The target is the reductase subunit of 3-ketosteroid-9-alpha-hydroxylase from Corynebacterium, represented by a sequence that may cover only one domain: MKHIAVVDGVEYEFEWPADMTLLDAMLAVDIPAHYSCMEGHCGTSQLTLSGGPSHMLANEVLGKFEVAQESQVLACQAIRDGEGPYRAVYE

The site considered here consists mostly of loops, with smaller contributions from helix and strand, and it mixes acidic, polar and hydrophobic side chains. The starting binder is a helical minibinder of 87 residues, which has no reliably predicted placement on the target: GPPYLSIEELARRLRRALPREDYREAVRIADRMIRQYPEYAEMVRDIRNYAEAVIEDGEVSEEDYEIYREGMRALRKAMWREAAAAR

Predicted starting complex, target first:
Amino acid sequence: MKHIAVVDGVEYEFEWPADMTLLDAMLAVDIPAHYSCMEGHCGTSQLTLSGGPSHMLANEVLGKFEVAQESQVLACQAIRDGEGPYRAVYE
Amino acid sequence: GPPYLSIEELARRLRRALPREDYREAVRIADRMIRQYPEYAEMVRDIRNYAEAVIEDGEVSEEDYEIYREGMRALRKAMWREAAAAR
């Protein structure tokens, strides 16, 4: 299943294995994703994720409202729980 | 005085304080960021003003929340640029 990432206004396609974080999936195909710590505490990988359910392995920086109501996730921690297709947008 | 902290470390501390609703800590961090890194002052001030409004009034308008979100977005982009430049 191909998913879409939008980085700095440019669309990219990527595949997202169920056991892989969103960030790792994007980096596997050289998408210029935003990140820094990759540990869930810096927030640099925050993006808007739509298209299906997901969860985060760790989250020290996003509030429940941002996650639940504004579809914000940390790409470095996000694991898909559905099949998609997902759309991941760095705003 | 306290050790010199990078803009990245201060931003991280600010981002941790906000979901914990530690608005007094958020204001203290934001004030340090504005003082030590004036090039980030505009975006950090928006975040600071939101935290202070919650402390002072207990309520914020949807417009004030949107301004806060824009400040957080700007700060996030700036931190990505700093991290990318360091690589």

Nothing has been assayed; all structures and effects on binding are a model's predictions.

According to the model, Arg15Leu, in the binder's first helix, likely diminishes binding. The substitution trades a long, charged hydrogen-bond donor for a shorter hydrocarbon. Neither design can be placed reliably on the target, so contacts cannot explain the difference, and the starting design remains the running best.

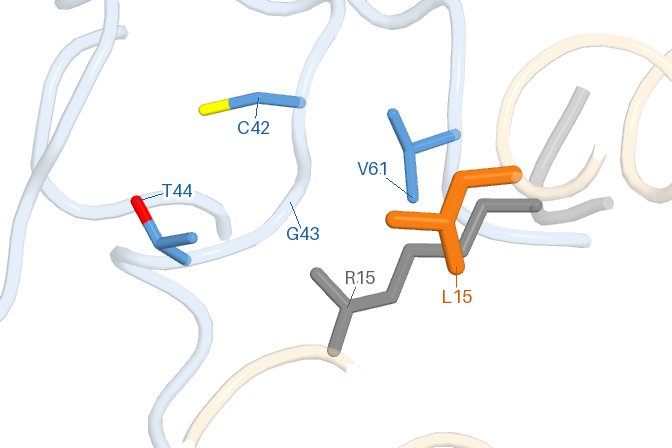
Arg15Leu is shown with the old side chain in gray, the new one in orange, and target residues Cys42, Gly43, Thr44 and Val61 in blue. Here and below, any dashes link polar atoms that lie close in one sampled model; the text counts only contacts that most of the models share.

Within the same helix, the Glu8Asp/Arg15Val/Pro19Lys change decreases predicted affinity. It shortens an acidic side chain, replaces arginine with a branched residue poorly suited to helices, and removes a proline. The binding geometry is still uncertain, and none of the three can be singled out. The variant is set aside.

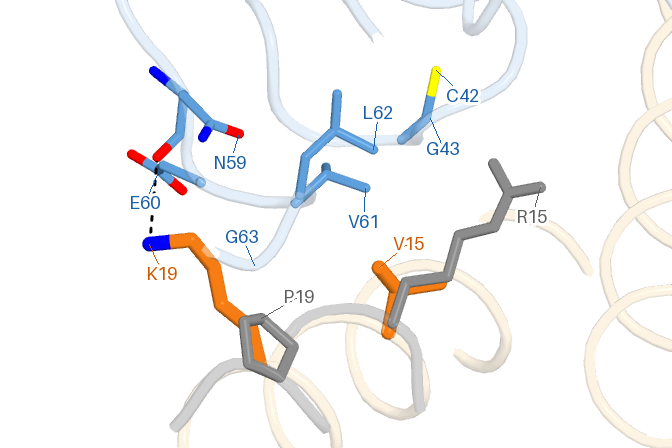
Pro19Lys and Arg15Val are shown beside target Cys42, Gly43 and the stretch from Asn59 to Gly63.

The Pro19Lys/Gln36Glu/Lys77Arg variant is predicted to form a tighter complex than the running best. A defined binding geometry now emerges, in which Lys19 lies against target Asn59, Glu60, Val61 and Leu62. Arg77, in the fourth helix, forms a salt bridge with target Asp8, while Glu36, in the second, makes no lasting contact. Replacing proline restores a backbone hydrogen-bond donor and may help the first helix settle against the target loop, although the same substitution did not suffice in the preceding variant. All three substitutions are carried forward.

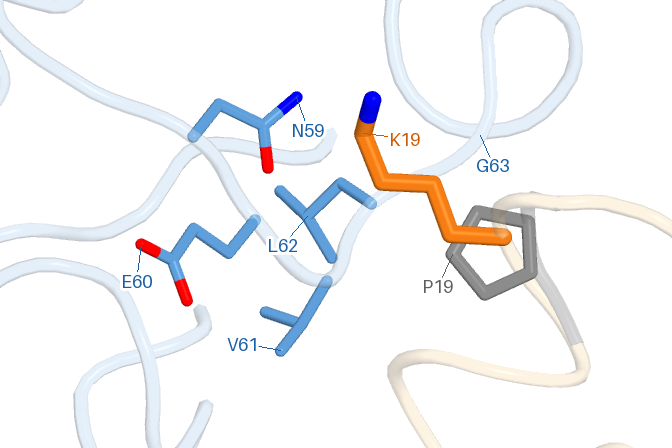
Pro19Lys is shown with target Asn59, Glu60, Val61, Leu62 and Gly63.

As for Arg12Tyr/Lys19Ala, the pair improves computed affinity. Arg12 rested against target His41; Tyr12 keeps that contact, reaches target Val61 and hydrogen-bonds to Glu60. Tyrosine plausibly suits this mixed surface because it offers both a ring for packing and a hydroxyl for the carboxylate. Ala19 retains only the hydrophobic partners of the lysine, target Val61 and Leu62. Elsewhere, binder Arg15 loses a hydrogen bond to the target's Gly43 backbone, and binder Arg16 loses a salt bridge with Glu60. Both substitutions enter the running best, with their separate contributions unresolved.

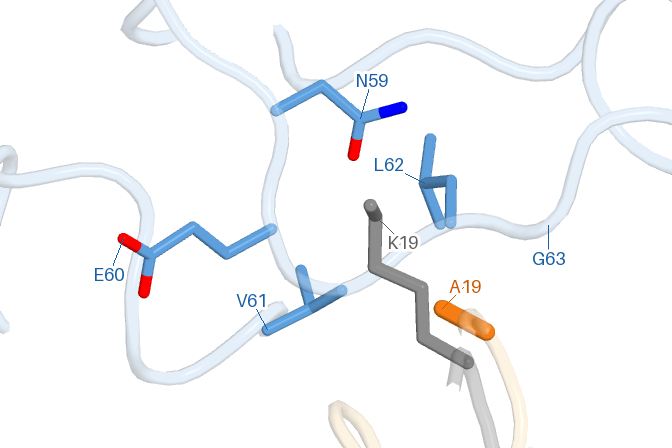
Lys19Ala is shown against the target segment from Asn59 to Gly63.

The Ala19Phe/Arg73Tyr variant is expected to bind far less strongly. Previously, Ala19 sat against target Val61 and Leu62, and Arg73, in the fourth helix, against target Glu91. With both aromatic rings present, the model no longer settles on a binding geometry. Crowding at the loop and loss of a positive charge near the glutamate are both possible causes, and neither substitution is kept.

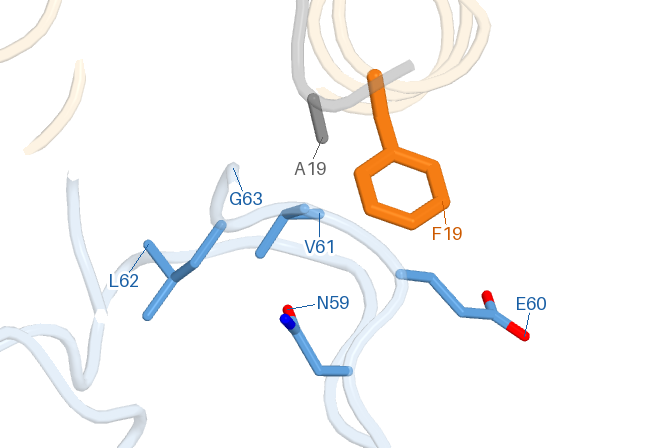
Ala19Phe is shown with target residues Asn59 through Gly63.

The modelled grip of the Tyr12Arg/Arg35Glu/Arg77Lys variant is looser than that of the running best. The restored Arg12 touches target His41 and Cys42 but gives up the tyrosine's contacts with Val61 and Glu60. Lys77 lacks the salt bridge to target Asp8 and only grazes Glu91, and position 35, in the second helix, has no stable partner in either design. The result is consistent with a benefit from Tyr12 or Arg77, and both are retained.

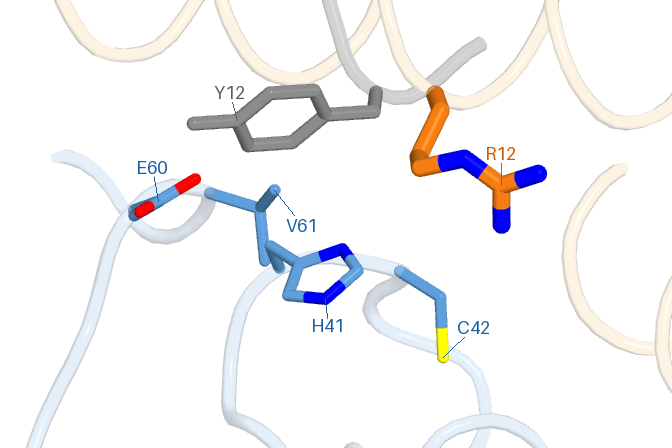
Tyr12Arg is shown among target His41, Cys42, Glu60 and Val61.

From what the model says, Asp46Glu likely has little or no effect on binding. Neither side chain engages the target steadily from this position in the third helix, and the extra methylene leaves the charge unchanged. The running best keeps Asp46.

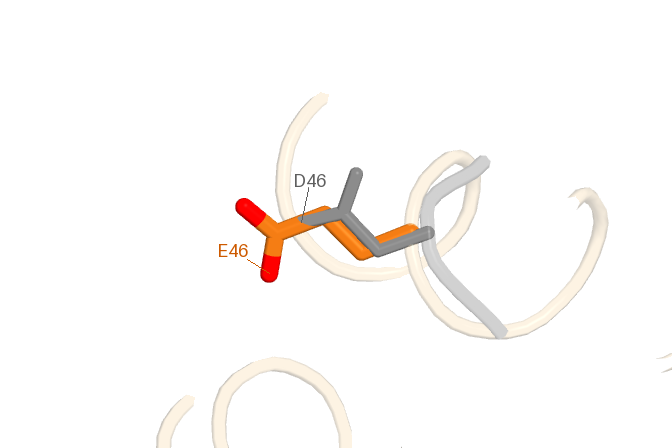
Asp46Glu is shown with no target residue near enough to draw.

In the binder's first helix, the Ala19Tyr change greatly decreases predicted affinity. Tyrosine still contacts target Val61 and Leu62, and adds packing with Glu60 and a hydrogen bond to the Asn59 backbone. Nearby, binder Arg15 exchanges packing against target Gly43 for a hydrogen bond to its backbone. Because this substitution stands alone, it shows that added contacts need not improve a design. A reasonable inference is that a small side chain lets the helix sit more comfortably against the loop. Ala19 stays.

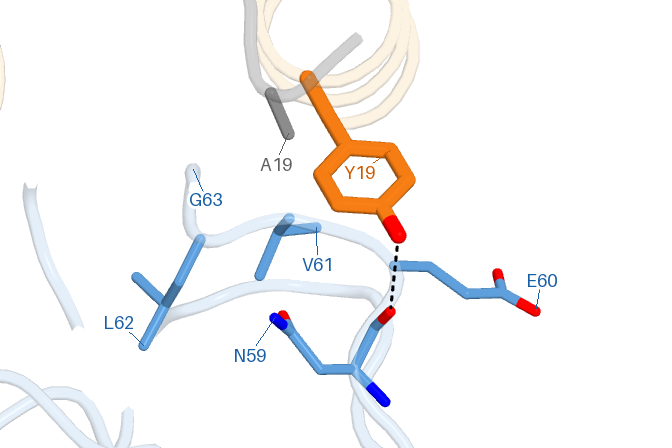
Ala19Tyr is shown alongside the target segment from Asn59 to Gly63.

The complex with the Arg16Glu/Trp80Tyr variant is computed to be less tight than that with the running best. Position 16 only brushes target Glu60 and Val61 in both designs, and Tyr80, in the fourth helix, meets target His34 and Thr44 as tryptophan did. Binder Arg15 gains the hydrogen bond to target Gly43. These contacts do not explain the decline, though an acid near Glu60 may be repelled and a smaller ring may cover less surface. The variant is discarded.

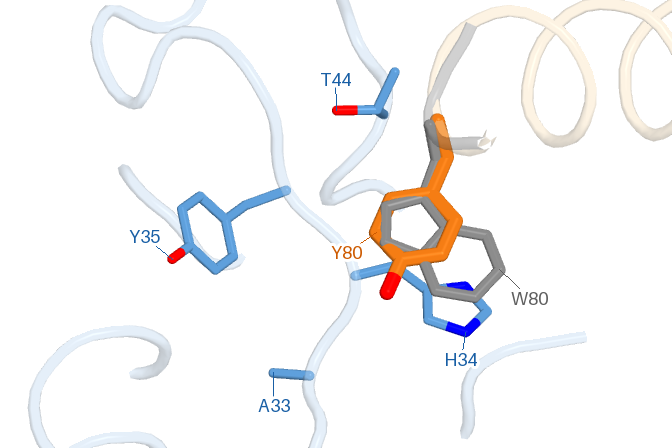
Trp80Tyr is shown with target Ala33, His34, Tyr35 and Thr44.

In the case of Ala19Leu/Trp80Tyr, predicted affinity weakens. Leu19 has the same target partners as alanine, Val61 and Leu62, while Tyr80 keeps His34 but loses Thr44. Contacts along the first helix also shift: binder Glu8 meets target Cys42, binder Arg16 packs against target Glu60 and bonds to its backbone, and binder Arg15 stops packing against Gly43. Added bulk at position 19 or reduced bulk at position 80 could be responsible, and neither is adopted.

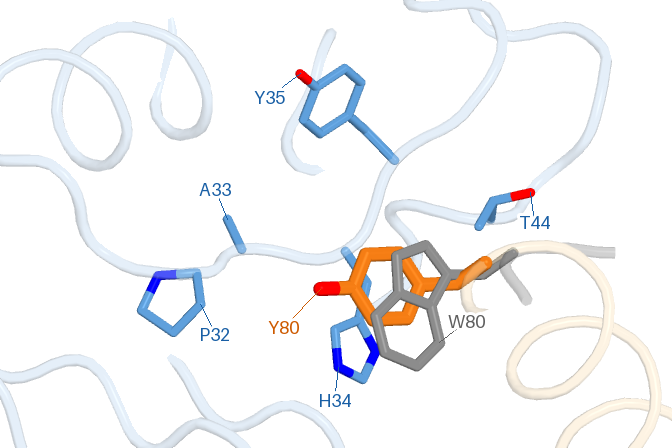
Trp80Tyr is shown near target Thr44 and residues Pro32 through Tyr35.

The Arg76Tyr variant is predicted to bind much less strongly. Arg76, in the fourth helix, lies across target Gly43, Thr44 and Gln46, whereas tyrosine reaches only the first two. Packing is also lost between binder Arg15, Ala19 and Ala83 and target Gly43, Leu62 and Ser36, respectively. Arg15 gains a hydrogen bond to the target's Val61 backbone and a salt bridge with Glu66, but these do not compensate. The rigid ring seems to disturb the seating of both helices, and the running best keeps the flexible arginine.

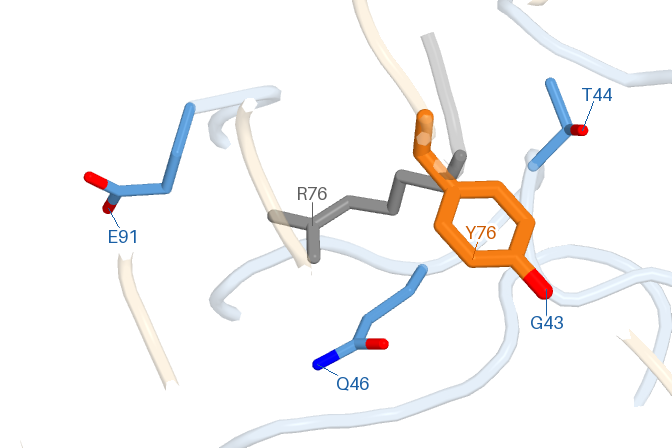
Arg76Tyr is shown with target Gly43, Thr44, Gln46 and Glu91.

The Arg16Tyr/Arg73Gln/Arg76Glu variant's computed hold on the target is far looser than before. No dependable binding geometry remains. The three arginines had lain, respectively, near target Glu60, against Glu91, and across Gly43, Thr44 and Gln46. Removing three positive charges and adding a negative one probably suits this acidic surface poorly, although the individual effects cannot be separated. The running best is unchanged.

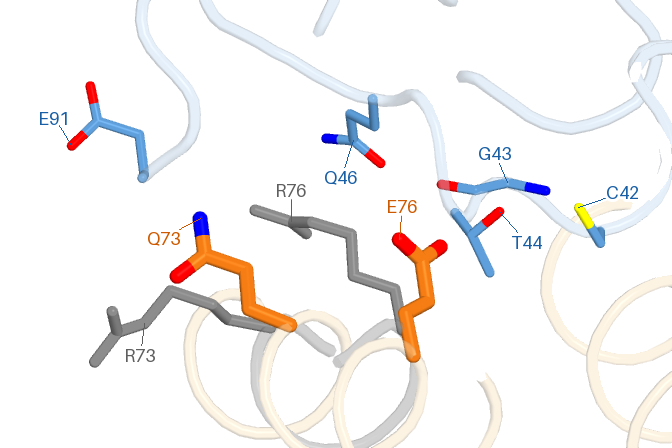
Arg76Glu and Arg73Gln are shown with the variant laid onto the earlier design's pose, beside target Cys42, Gly43, Thr44, Gln46 and Glu91.

The model indicates that Arg16His/Tyr65Val likely diminishes binding. His16 rests against target Glu60, which arginine only skimmed, and binder Arg15 gains the hydrogen bond to Gly43. In the fourth helix, however, Tyr65 had both packed against target Glu70 and hydrogen-bonded to it, and the short, nonpolar valine does neither. That loss is a plausible cause, though it is not isolated, and the pair is dropped.

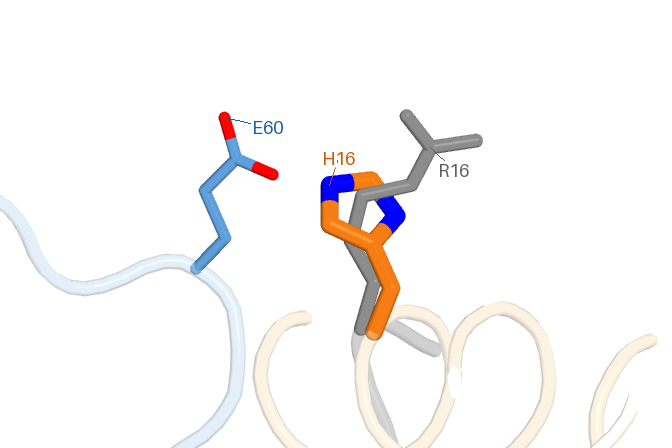
Arg16His is shown next to target Glu60.

Within the fourth helix, the Tyr65Asn/Trp80Asn change lowers the expected affinity. Asn65 loses touch with target Glu70, as valine did, suggesting that polarity cannot replace tyrosine's reach. Asn80 still contacts target His34 and Thr44 and adds a hydrogen bond to the Thr44 backbone, but offers much less surface than an indole ring. Binder Arg15 again bonds to target Gly43. Either aromatic residue may account for the difference, and the running best retains both.

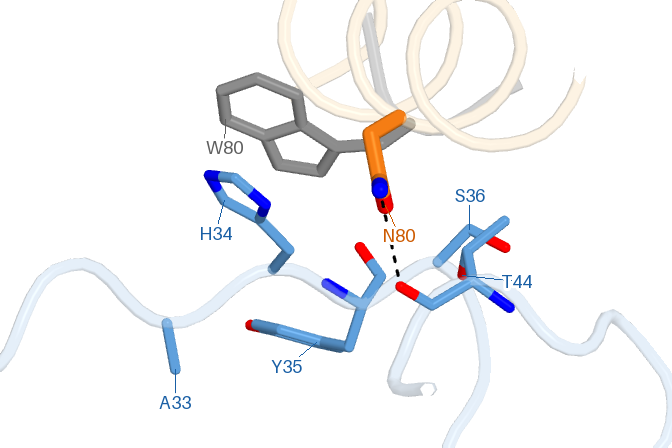
Trp80Asn is shown with target Thr44 and residues Ala33 through Ser36.

The Ala19Asn/Arg73Tyr/Ala83Ser variant is modelled as forming a much weaker complex than the running best. Asn19 bonds to the backbone of target Glu60 but abandons the packing against Val61 and Leu62. Tyr73 keeps contact with target Glu91 and adds a hydrogen bond to its backbone, while Ser83 remains against target Ser36. Binder Arg15 trades Gly43 packing for a salt bridge with Glu66, and binder Met79 reaches Thr44. The new polar bonds may not repay the lost hydrophobic contact or the lost charge at position 73. The variant is not carried forward.

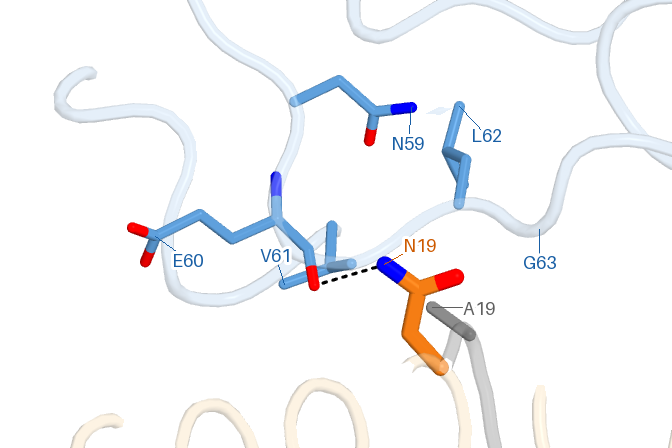
Ala19Asn is shown beside target residues Asn59 through Gly63.

As for Met72Leu, this substitution greatly improves predicted affinity. Neither residue makes a persistent target contact from its place in the fourth helix, so the effect appears indirect. Binder Arg69 gains packing against target Glu66, while binder Arg15 leaves Gly43 to bond with the Val61 backbone and form a salt bridge with Glu66. Leucine is less flexible than methionine and may steady the helices in a favorable arrangement. The shift of Arg15 is not a sufficient explanation, since it also accompanied Arg76Tyr. This variant becomes the running best.

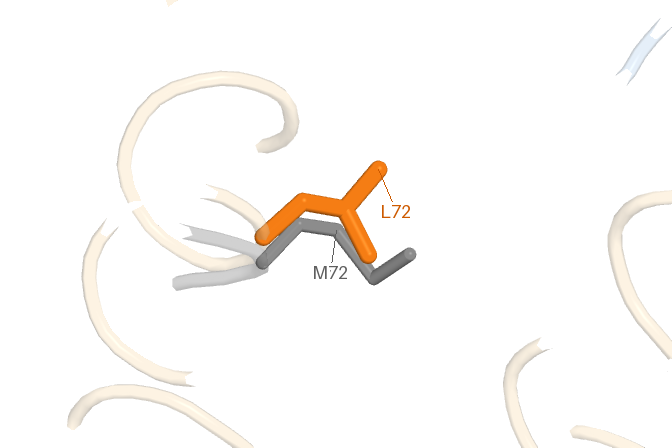
Met72Leu is shown with no target residue close enough to appear.

The Arg15Lys/Arg69Tyr variant is expected to bind far less strongly. Arg15 had hydrogen-bonded to target Gln46 and the Val61 backbone and paired with Glu66; lysine keeps only the packing against Val61 and bonds instead to the Cys42 backbone. Arg69 had formed salt bridges with target Glu66 and Glu70, whereas tyrosine makes only glancing contact with Gln46, Glu66 and Gln72. Binder Tyr65 also loses target Glu70, and binder Arg76 switches a hydrogen bond from His34 to Gln46. Arginine's ability to engage several partners at once probably supports this network, although the two effects are not separated. Neither substitution is kept.

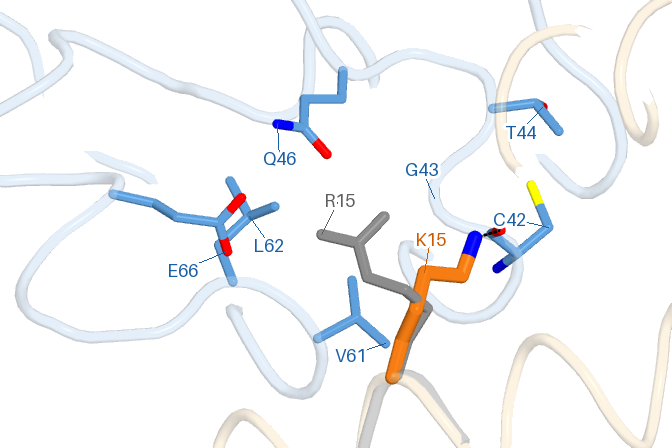
Arg15Lys is shown among target Cys42, Gly43, Thr44, Gln46, Val61, Leu62 and Glu66.

The best design overall carries Arg12Tyr/Pro19Ala/Gln36Glu/Met72Leu/Lys77Arg, has a confidently modelled interface, and is predicted to bind far better than the starting design: GPPYLSIEELAYRLRRALAREDYREAVRIADRMIREYPEYAEMVRDIRNYAEAVIEDGEVSEEDYEIYREGLRALRRAMWREAAAAR

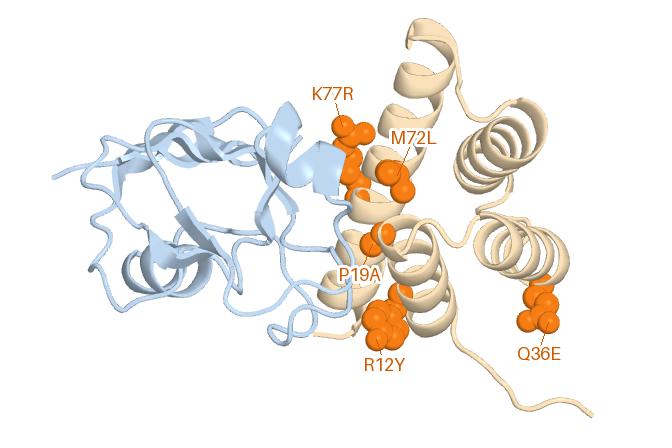
The whole final complex is shown with the target in pale blue, the binder in pale orange, and side chains that differ from the start as orange spheres.

Against this target, the predictions favor a binder that presents arginines and selected aromatic residues from its first and fourth helices. In the first helix, they favor a ring with a hydroxyl at position 12 for target His41, Glu60 and Val61, arginine at position 15 to link Gln46, Val61 and Glu66, and a small nonpolar residue at position 19 against Val61 and Leu62. In the fourth, binder Tyr65 meets target Phe65 and Glu70, Arg69 pairs with Glu66 and Glu70, and Arg76 spans His34, Thr44 and Gln46. Binder Arg73 and Arg77 contact target Glu91, Trp80 supplies a broad ring for His34 and Thr44, and Ala83 and the terminal Arg87 extend the interface to target Ser36 and Tyr35, respectively.

Single substitutions support Ala19, Arg76 and the indirectly acting Leu72 most clearly, with Arg15 also preferred over leucine in the starting design; the other preferences rest on combined substitutions or on modelled contacts alone. The predictions disfavor replacing Ala19 with a larger residue, shrinking the aromatic side chains at positions 65 and 80, and removing arginines that face the acidic surface, even when the replacement brings a new hydrogen bond.